An isoleucine on one of the target's strands lies at the heart of this site, where it meets leucine and tyrosine side chains of an 86-residue minibinder. The target is a cupin type-2 domain-containing protein from the Terrabacteria group. All structures and binding effects here are computed, not measured.

Target sequence: MFVGKGEPTPVEMIPGIFRKTMSTTAGMMLCEMTLRSGTHVPAHSHPHEQIGYVVSGSLRLRIGSEERRLDPGDAYGIPGGVEHEAWAEADTVLVEVFHPQREDYR

Starting binder: DPEVDALSEEQAAEVIREVLPFLKRMGRHDSYALLLFKYVRHEFEGGVSAKEILRGVRRSLRTAPGELRREGMRFVNRLVRERRAR

Structure prediction before any mutation:
Amino acid sequence: MFVGKGEPTPVEMIPGIFRKTMSTTAGMMLCEMTLRSGTHVPAHSHPHEQIGYVVSGSLRLRIGSEERRLDPGDAYGIPGGVEHEAWAEADTVLVEVFHPQREDYR
Amino acid sequence: DPEVDALSEEQAAEVIREVLPFLKRMGRHDSYALLLFKYVRHEFEGGVSAKEILRGVRRSLRTAPGELRREGMRFVNRLVRERRAR
Repeated sequence: MFVGKGEPTPVEMIPGIFRKTMSTTAGMMLCEMTLRSGTHVPAHSHPHEQIGYVVSGSLRLRIGSEERRLDPGDAYGIPGGVEHEAWAEADTVLVEVFHPQREDYR
Repeated sequence: DPEVDALSEEQAAEVIREVLPFLKRMGRHDSYALLLFKYVRHEFEGGVSAKEILRGVRRSLRTAPGELRREGMRFVNRLVRERRAR
């Protein structure tokens, strides 16, 4: 199944942070995240493991007790149940994949 | 957002004080609501303009899926309208 970039409806999950659920299979979900500069994703956790890739911008990401600044081309992995928190230091675009799929994001 | 623009900062703060427990209740079974609750609490406690917070909340609820969109928008719109009424 193919999904054009204009087909998914963006959700502004919190002010300035947008999610597009691009593609979903039985076991995986791919999302595009757009974060406006200066936004903060509060600390949270979920059972789904997730991996991500920074397409553009600058993301400061804490995974558990470890924190790093990520630039375009960098990637990250968050095991299920691990608390994470993020800050967009510029207008940022990410691609993220969840396993299993996040039904709340469908 | 003309509806929020018409409110004073204090009126918007009154709305936020009622929005917080609503989002907390919804957040017990809706992950979007929980994340939004944490955002609003953090910004409001941090002294961010209540009108700015409320503008953002309305944008987020408008694009939310399912019950959060319908119930959240109904709840917030009623509060805003009640504060604007004489």

Each mutant is made from, and compared with, the working design, meaning the best binder so far.

## Mutant 1: S60->V

Is S60->V likely to hurt the interaction with the target? No, it is predicted to help greatly. On binder helix 4, serine hydrogen-bonds to the backbone of target E12. Valine gives up that bond and nestles against target E12, M13, I14 and P15, while nearby packing shifts. A compact nonpolar group probably suits this largely hydrophobic stretch. The mutant becomes the working design.

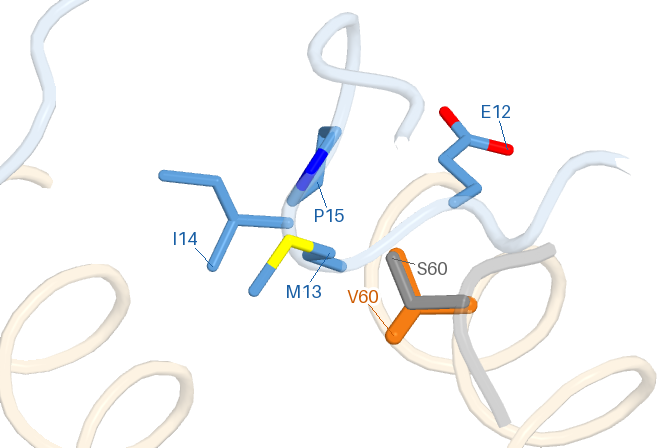
S60->V beside target E12, M13, I14 and P15, with the old side chain gray, the new one orange and target residues blue. Here and below, any dashes link polar atoms that lie close in one sampled model; the text goes by what most predictions agree on, which may be fewer bonds.

## Mutant 2: K38->V

Does K38->V compromise recognition of the target? Yes, predicted recognition suffers. Lysine, on binder helix 3, rests on target P42 and hydrogen-bonds to the backbone of target A43. Valine keeps only the packing, and binder L35 loses its hold on P42. New contacts elsewhere apparently fail to compensate, so K38 stays.

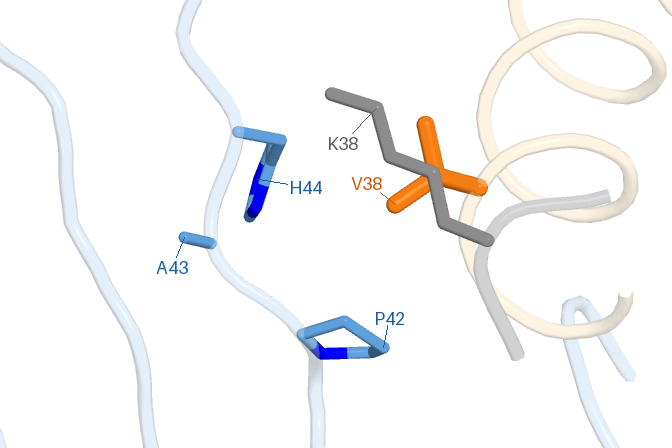
K38->V with target P42, A43 and H44.

## Mutant 3: H42->R + R59->Q

Does H42->R + R59->Q leave affinity unchanged? No, predicted affinity rises. On helix 3, the new arginine preserves histidine's contact with target H40 and adds a salt bridge to target E85. On helix 4, glutamine still lies against target E12, with a hydrogen bond replacing the salt bridge. This mutant cannot apportion the credit, and both swaps are carried forward.

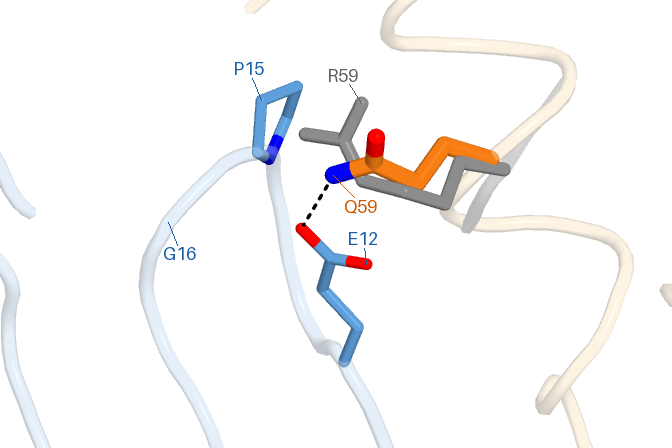
R59->Q with target E12, P15 and G16.

## Mutant 4: L35->I

Does L35->I weaken or strengthen association with the target? It sharply weakens the modelled association. From helix 3, leucine spans target M13, I14 and P42, whereas isoleucine misses M13. The two are similarly hydrophobic, so shape is the likely cause: isoleucine branches closer to the backbone. L35 is retained.

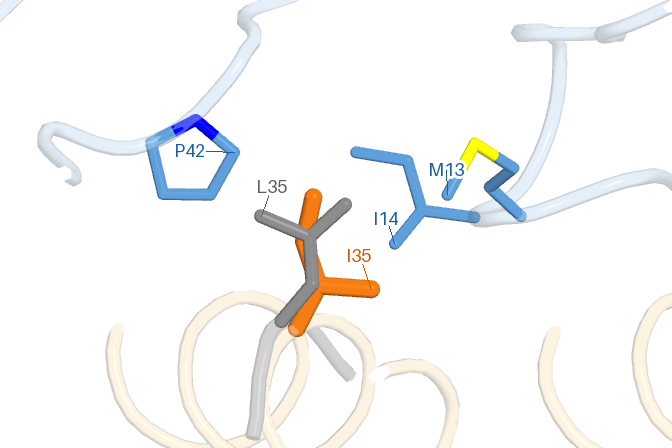
L35->I with target M13, I14 and P42.

## Mutant 5: R42->S

Would R42->S be expected to harm the interaction? Yes, the computed interaction is weaker. Arginine reaches target H40 and E85, while serine makes no lasting contact, presumably because it is too short. Packing and salt bridge vanish together, so either could matter. The working design keeps R42.

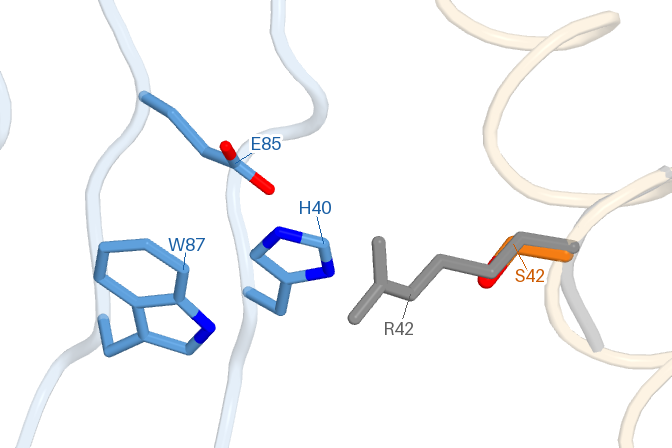
R42->S with target H40, E85 and W87.

## Mutant 6: L36->M

Does L36->M impair recognition? Yes, modelled recognition declines. This helix 3 leucine only grazes target I14, and methionine settles against it more fully. The added contact does not explain the decline, and the swap is dropped.

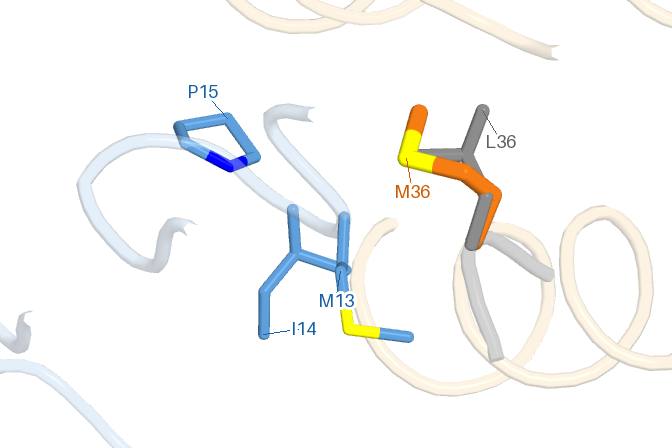
L36->M with target M13, I14 and P15.

## Mutant 7: V60->P

Does V60->P leave affinity intact? No, predicted affinity falls steeply. Proline covers the same target stretch as valine, E12 through P15, and binder L36 gains contact with I14, but binder Q59 loses both its hydrogen bond and its packing with E12. Lacking a backbone amide hydrogen, proline may distort helix 4 and displace that neighbour. V60 stays.

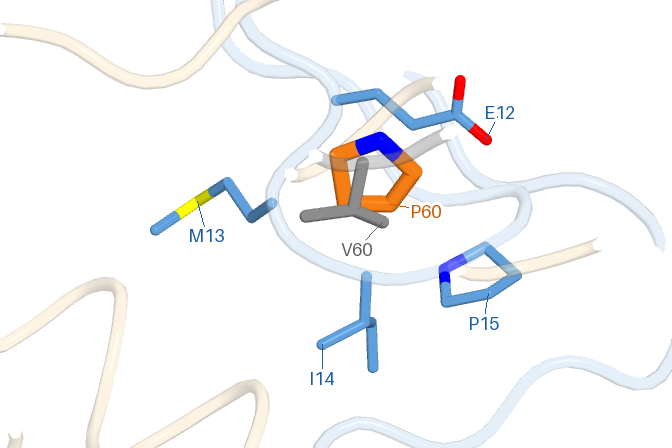
V60->P with target E12, M13, I14 and P15.

## Mutant 8: G56->T

Does G56->T loosen or tighten the association? It is predicted to loosen it greatly. Glycine on helix 4 just brushes target P15. With threonine, the binder cannot be placed reliably, so its new contacts are unknown. There may simply be no room for a branched side chain, and G56 is kept.

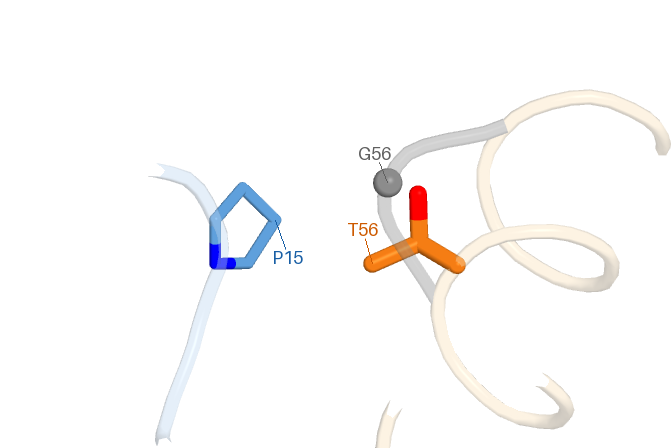
G56->T with target P15.

## Mutant 9: S31->N + Q59->K

Is S31->N + Q59->K likely to hurt the interaction? Yes, the predicted damage is large. On helix 3, serine's hydrogen bond to target D104 gives way to asparagine's glancing contacts with target R102, D104 and Y105. Lysine turns glutamine's hydrogen bond with target E12 into a salt bridge, but brings positive charge near target R36. Either swap could be responsible, and neither is kept.

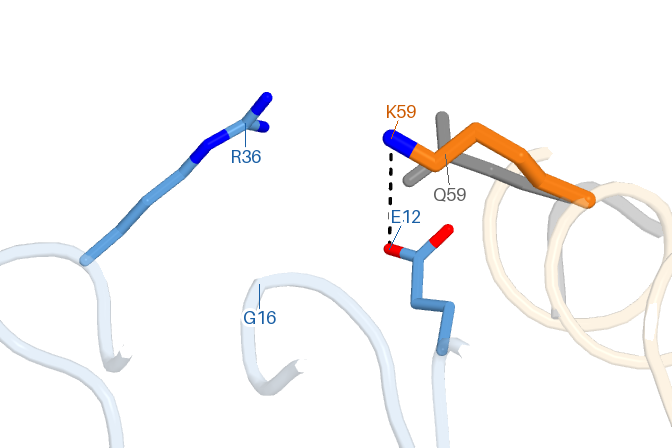
Q59->K with target E12, G16 and R36.

## Mutant 10: Q59->V

Does Q59->V compromise recognition? Yes, computed recognition is poorer. Glutamine lies along target E12 and hydrogen-bonds to it, while valine hardly reaches it. A short nonpolar side chain probably has little to offer this carboxylate, and Q59 remains.

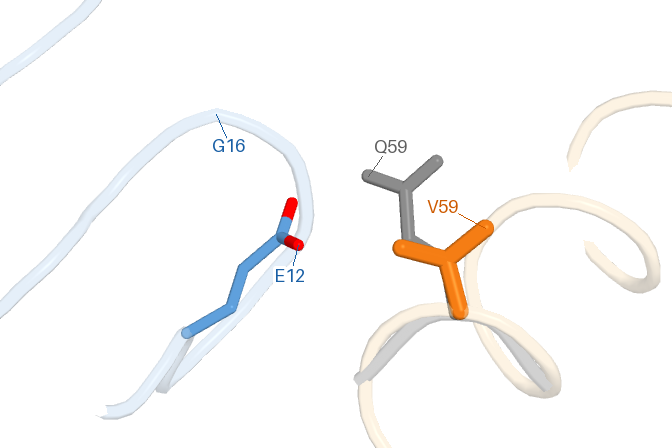
Q59->V with target E12 and G16.

## Mutant 11: S31->I + L35->M

Does S31->I + L35->M preserve affinity? No, predicted affinity drops sharply. Isoleucine touches target D104 but cannot supply serine's hydrogen bond. Methionine keeps leucine's contact with target P42 but leaves target M13 and I14 for H44. Binder R42 also loses its salt bridge to target E85. The swaps' effects cannot be separated, and both are discarded.

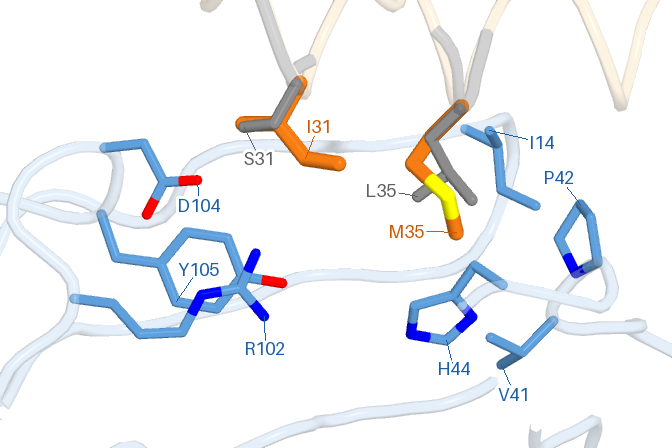
S31->I + L35->M with target residues including I14, P42, H44 and D104.

## Mutant 12: Y32->D

Does Y32->D weaken or strengthen the association? It strengthens the modelled association. Tyrosine on helix 3 lies against target V11, M13, R19, D104 and Y105, hydrogen-bonding to R19 and the D104 backbone. Aspartate exchanges all this for a salt bridge with R19, which suggests that matching charge is worth more here than broad coverage. The swap joins the working design.

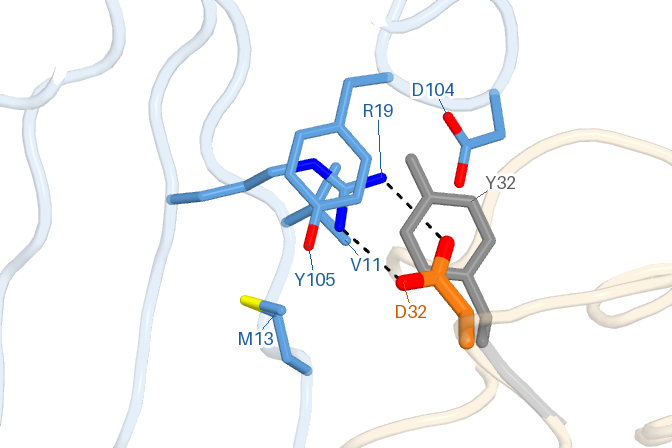
Y32->D with target V11, M13, R19, D104 and Y105.

## Mutant 13: Y39->V

Would Y39->V be expected to harm the interaction? Yes, the prediction worsens. Tyrosine on helix 3 covers target I14 and P15, whereas valine meets target I14 and P42. Binder L35 also moves off target M13, I14 and P42 onto H44. The ring may both cover P15 and help keep the helix seated, and Y39 stays.

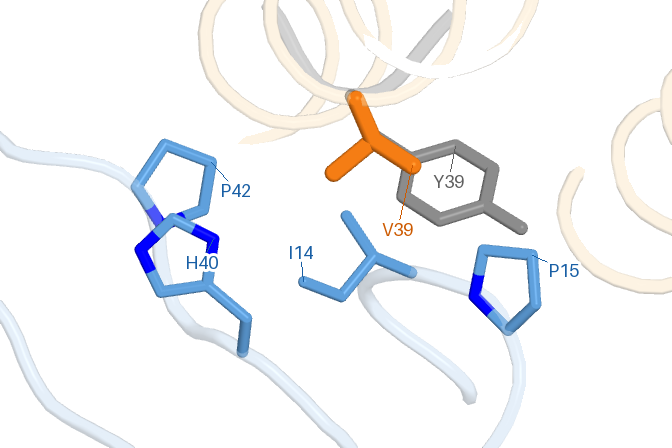
Y39->V with target I14, P15, H40 and P42.

## Mutant 14: S31->K

Does S31->K impair recognition? Yes, predicted recognition is far poorer. Serine hydrogen-bonds to target D104, and although lysine could in principle pair with that acid, no dependable bound arrangement emerges. Its length, or repulsion from target R102, might be the obstacle. S31 is retained.

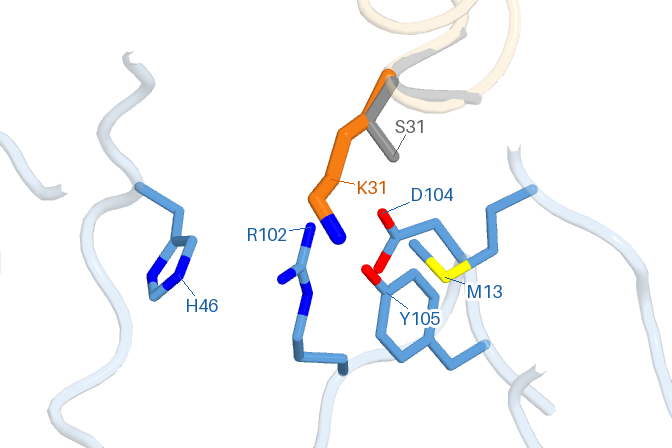
S31->K laid onto the working design's pose, with target M13, H46, R102, D104 and Y105.

## Mutant 15: V60->L

Does V60->L leave affinity intact? No, computed affinity falls a long way. Leucine keeps valine's contacts with target E12, M13 and I14 but loses P15. Binder Q59 lets go of E12, and binder T63 loses its hydrogen bond to the E12 backbone. The extra bulk plausibly props helix 4 away from the strand, and V60 stays.

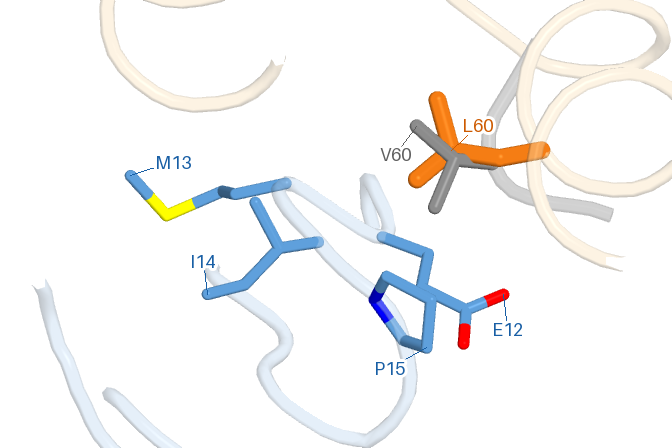
V60->L with target E12, M13, I14 and P15.

## Mutant 16: P65->K

Does P65->K loosen or tighten the association? Neither, as predicted binding is about the same. Proline, in a binder loop, skims target V11 and R19, while lysine rests against V11. That contact seems to add little overall, and the swap is not adopted.

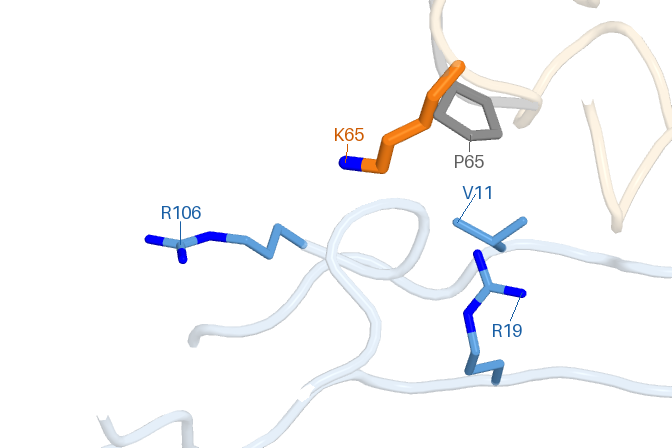
P65->K with target V11, R19 and R106.

## Mutant 17: K38->F

Is K38->F likely to hurt the interaction? Yes, the modelled interaction weakens. Phenylalanine keeps the contact with target P42 and adds target H44, but forfeits lysine's hydrogen bond to the target A43 backbone. Valine loses the same bond, suggesting that nonpolar packing cannot replace it. K38 remains.

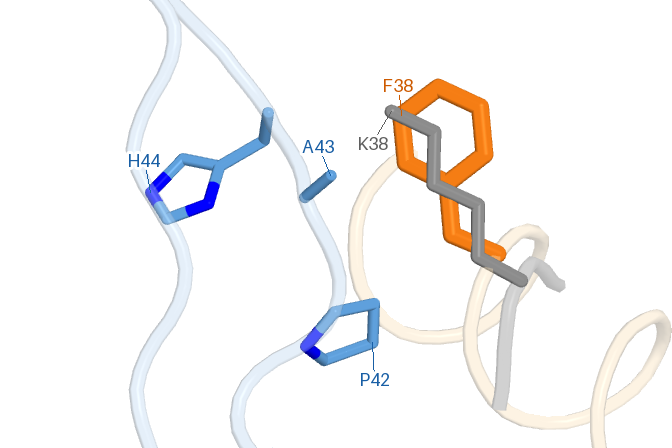
K38->F with target P42, A43 and H44.

## Mutant 18: Y39->I

Does Y39->I compromise recognition? Yes, predicted recognition suffers badly. Like valine, isoleucine holds target I14 but trades P15 for P42. Binder L35 leaves target M13 and I14, and binder Q59 loses its packing against target E12. Despite new contacts elsewhere, a short branched side chain again seems a poor substitute for the ring, and the swap is rejected.

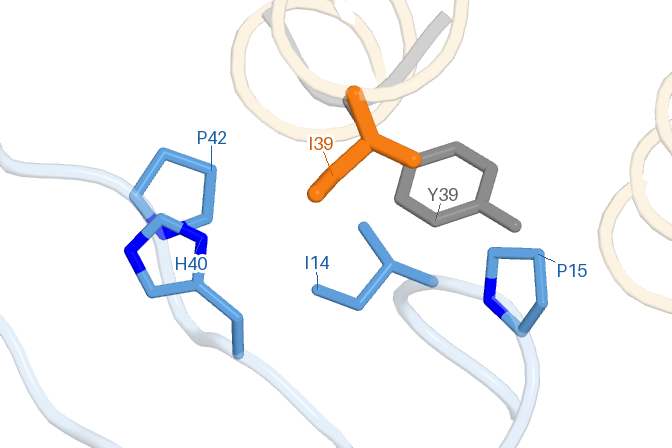
Y39->I with target I14, P15, H40 and P42.

## What the predictions favor

The best design overall carries Y32->D + H42->R + R59->Q + S60->V. It is predicted to bind far better than the start, and its interface is modelled with confidence.

Final binder: DPEVDALSEEQAAEVIREVLPFLKRMGRHDSDALLLFKYVRREFEGGVSAKEILRGVRQVLRTAPGELRREGMRFVNRLVRERRAR

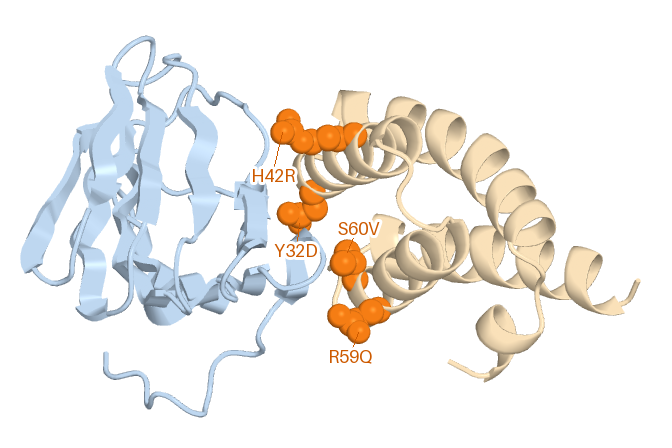
The whole final complex, with the target pale blue, the binder pale orange and side chains that differ from the start as orange spheres.

The predictions favor a closely fitted nonpolar centre over target M13, I14 and P15, made of leucine at binder position 35, tyrosine at 39 and compact valine at 60, with glycine at 56 probably leaving clearance.

Around that centre they favor polar partners on the binder: small S31 for target D104, acidic D32 for target R19, long K38 for the target A43 backbone, and Q59 for target E12. Binder T63, never varied, bonds to the E12 backbone. Arginine is preferred to serine at binder position 42, though the final model shows it against target H40 without the E85 salt bridge.

They disfavor short branched side chains at 35 and 39, proline or extra bulk at 60, threonine at 56, methionine at 36, larger residues at 31, and nonpolar replacements at 38 and 59. On this surface, shape and polar pairing appear to matter more than added contact.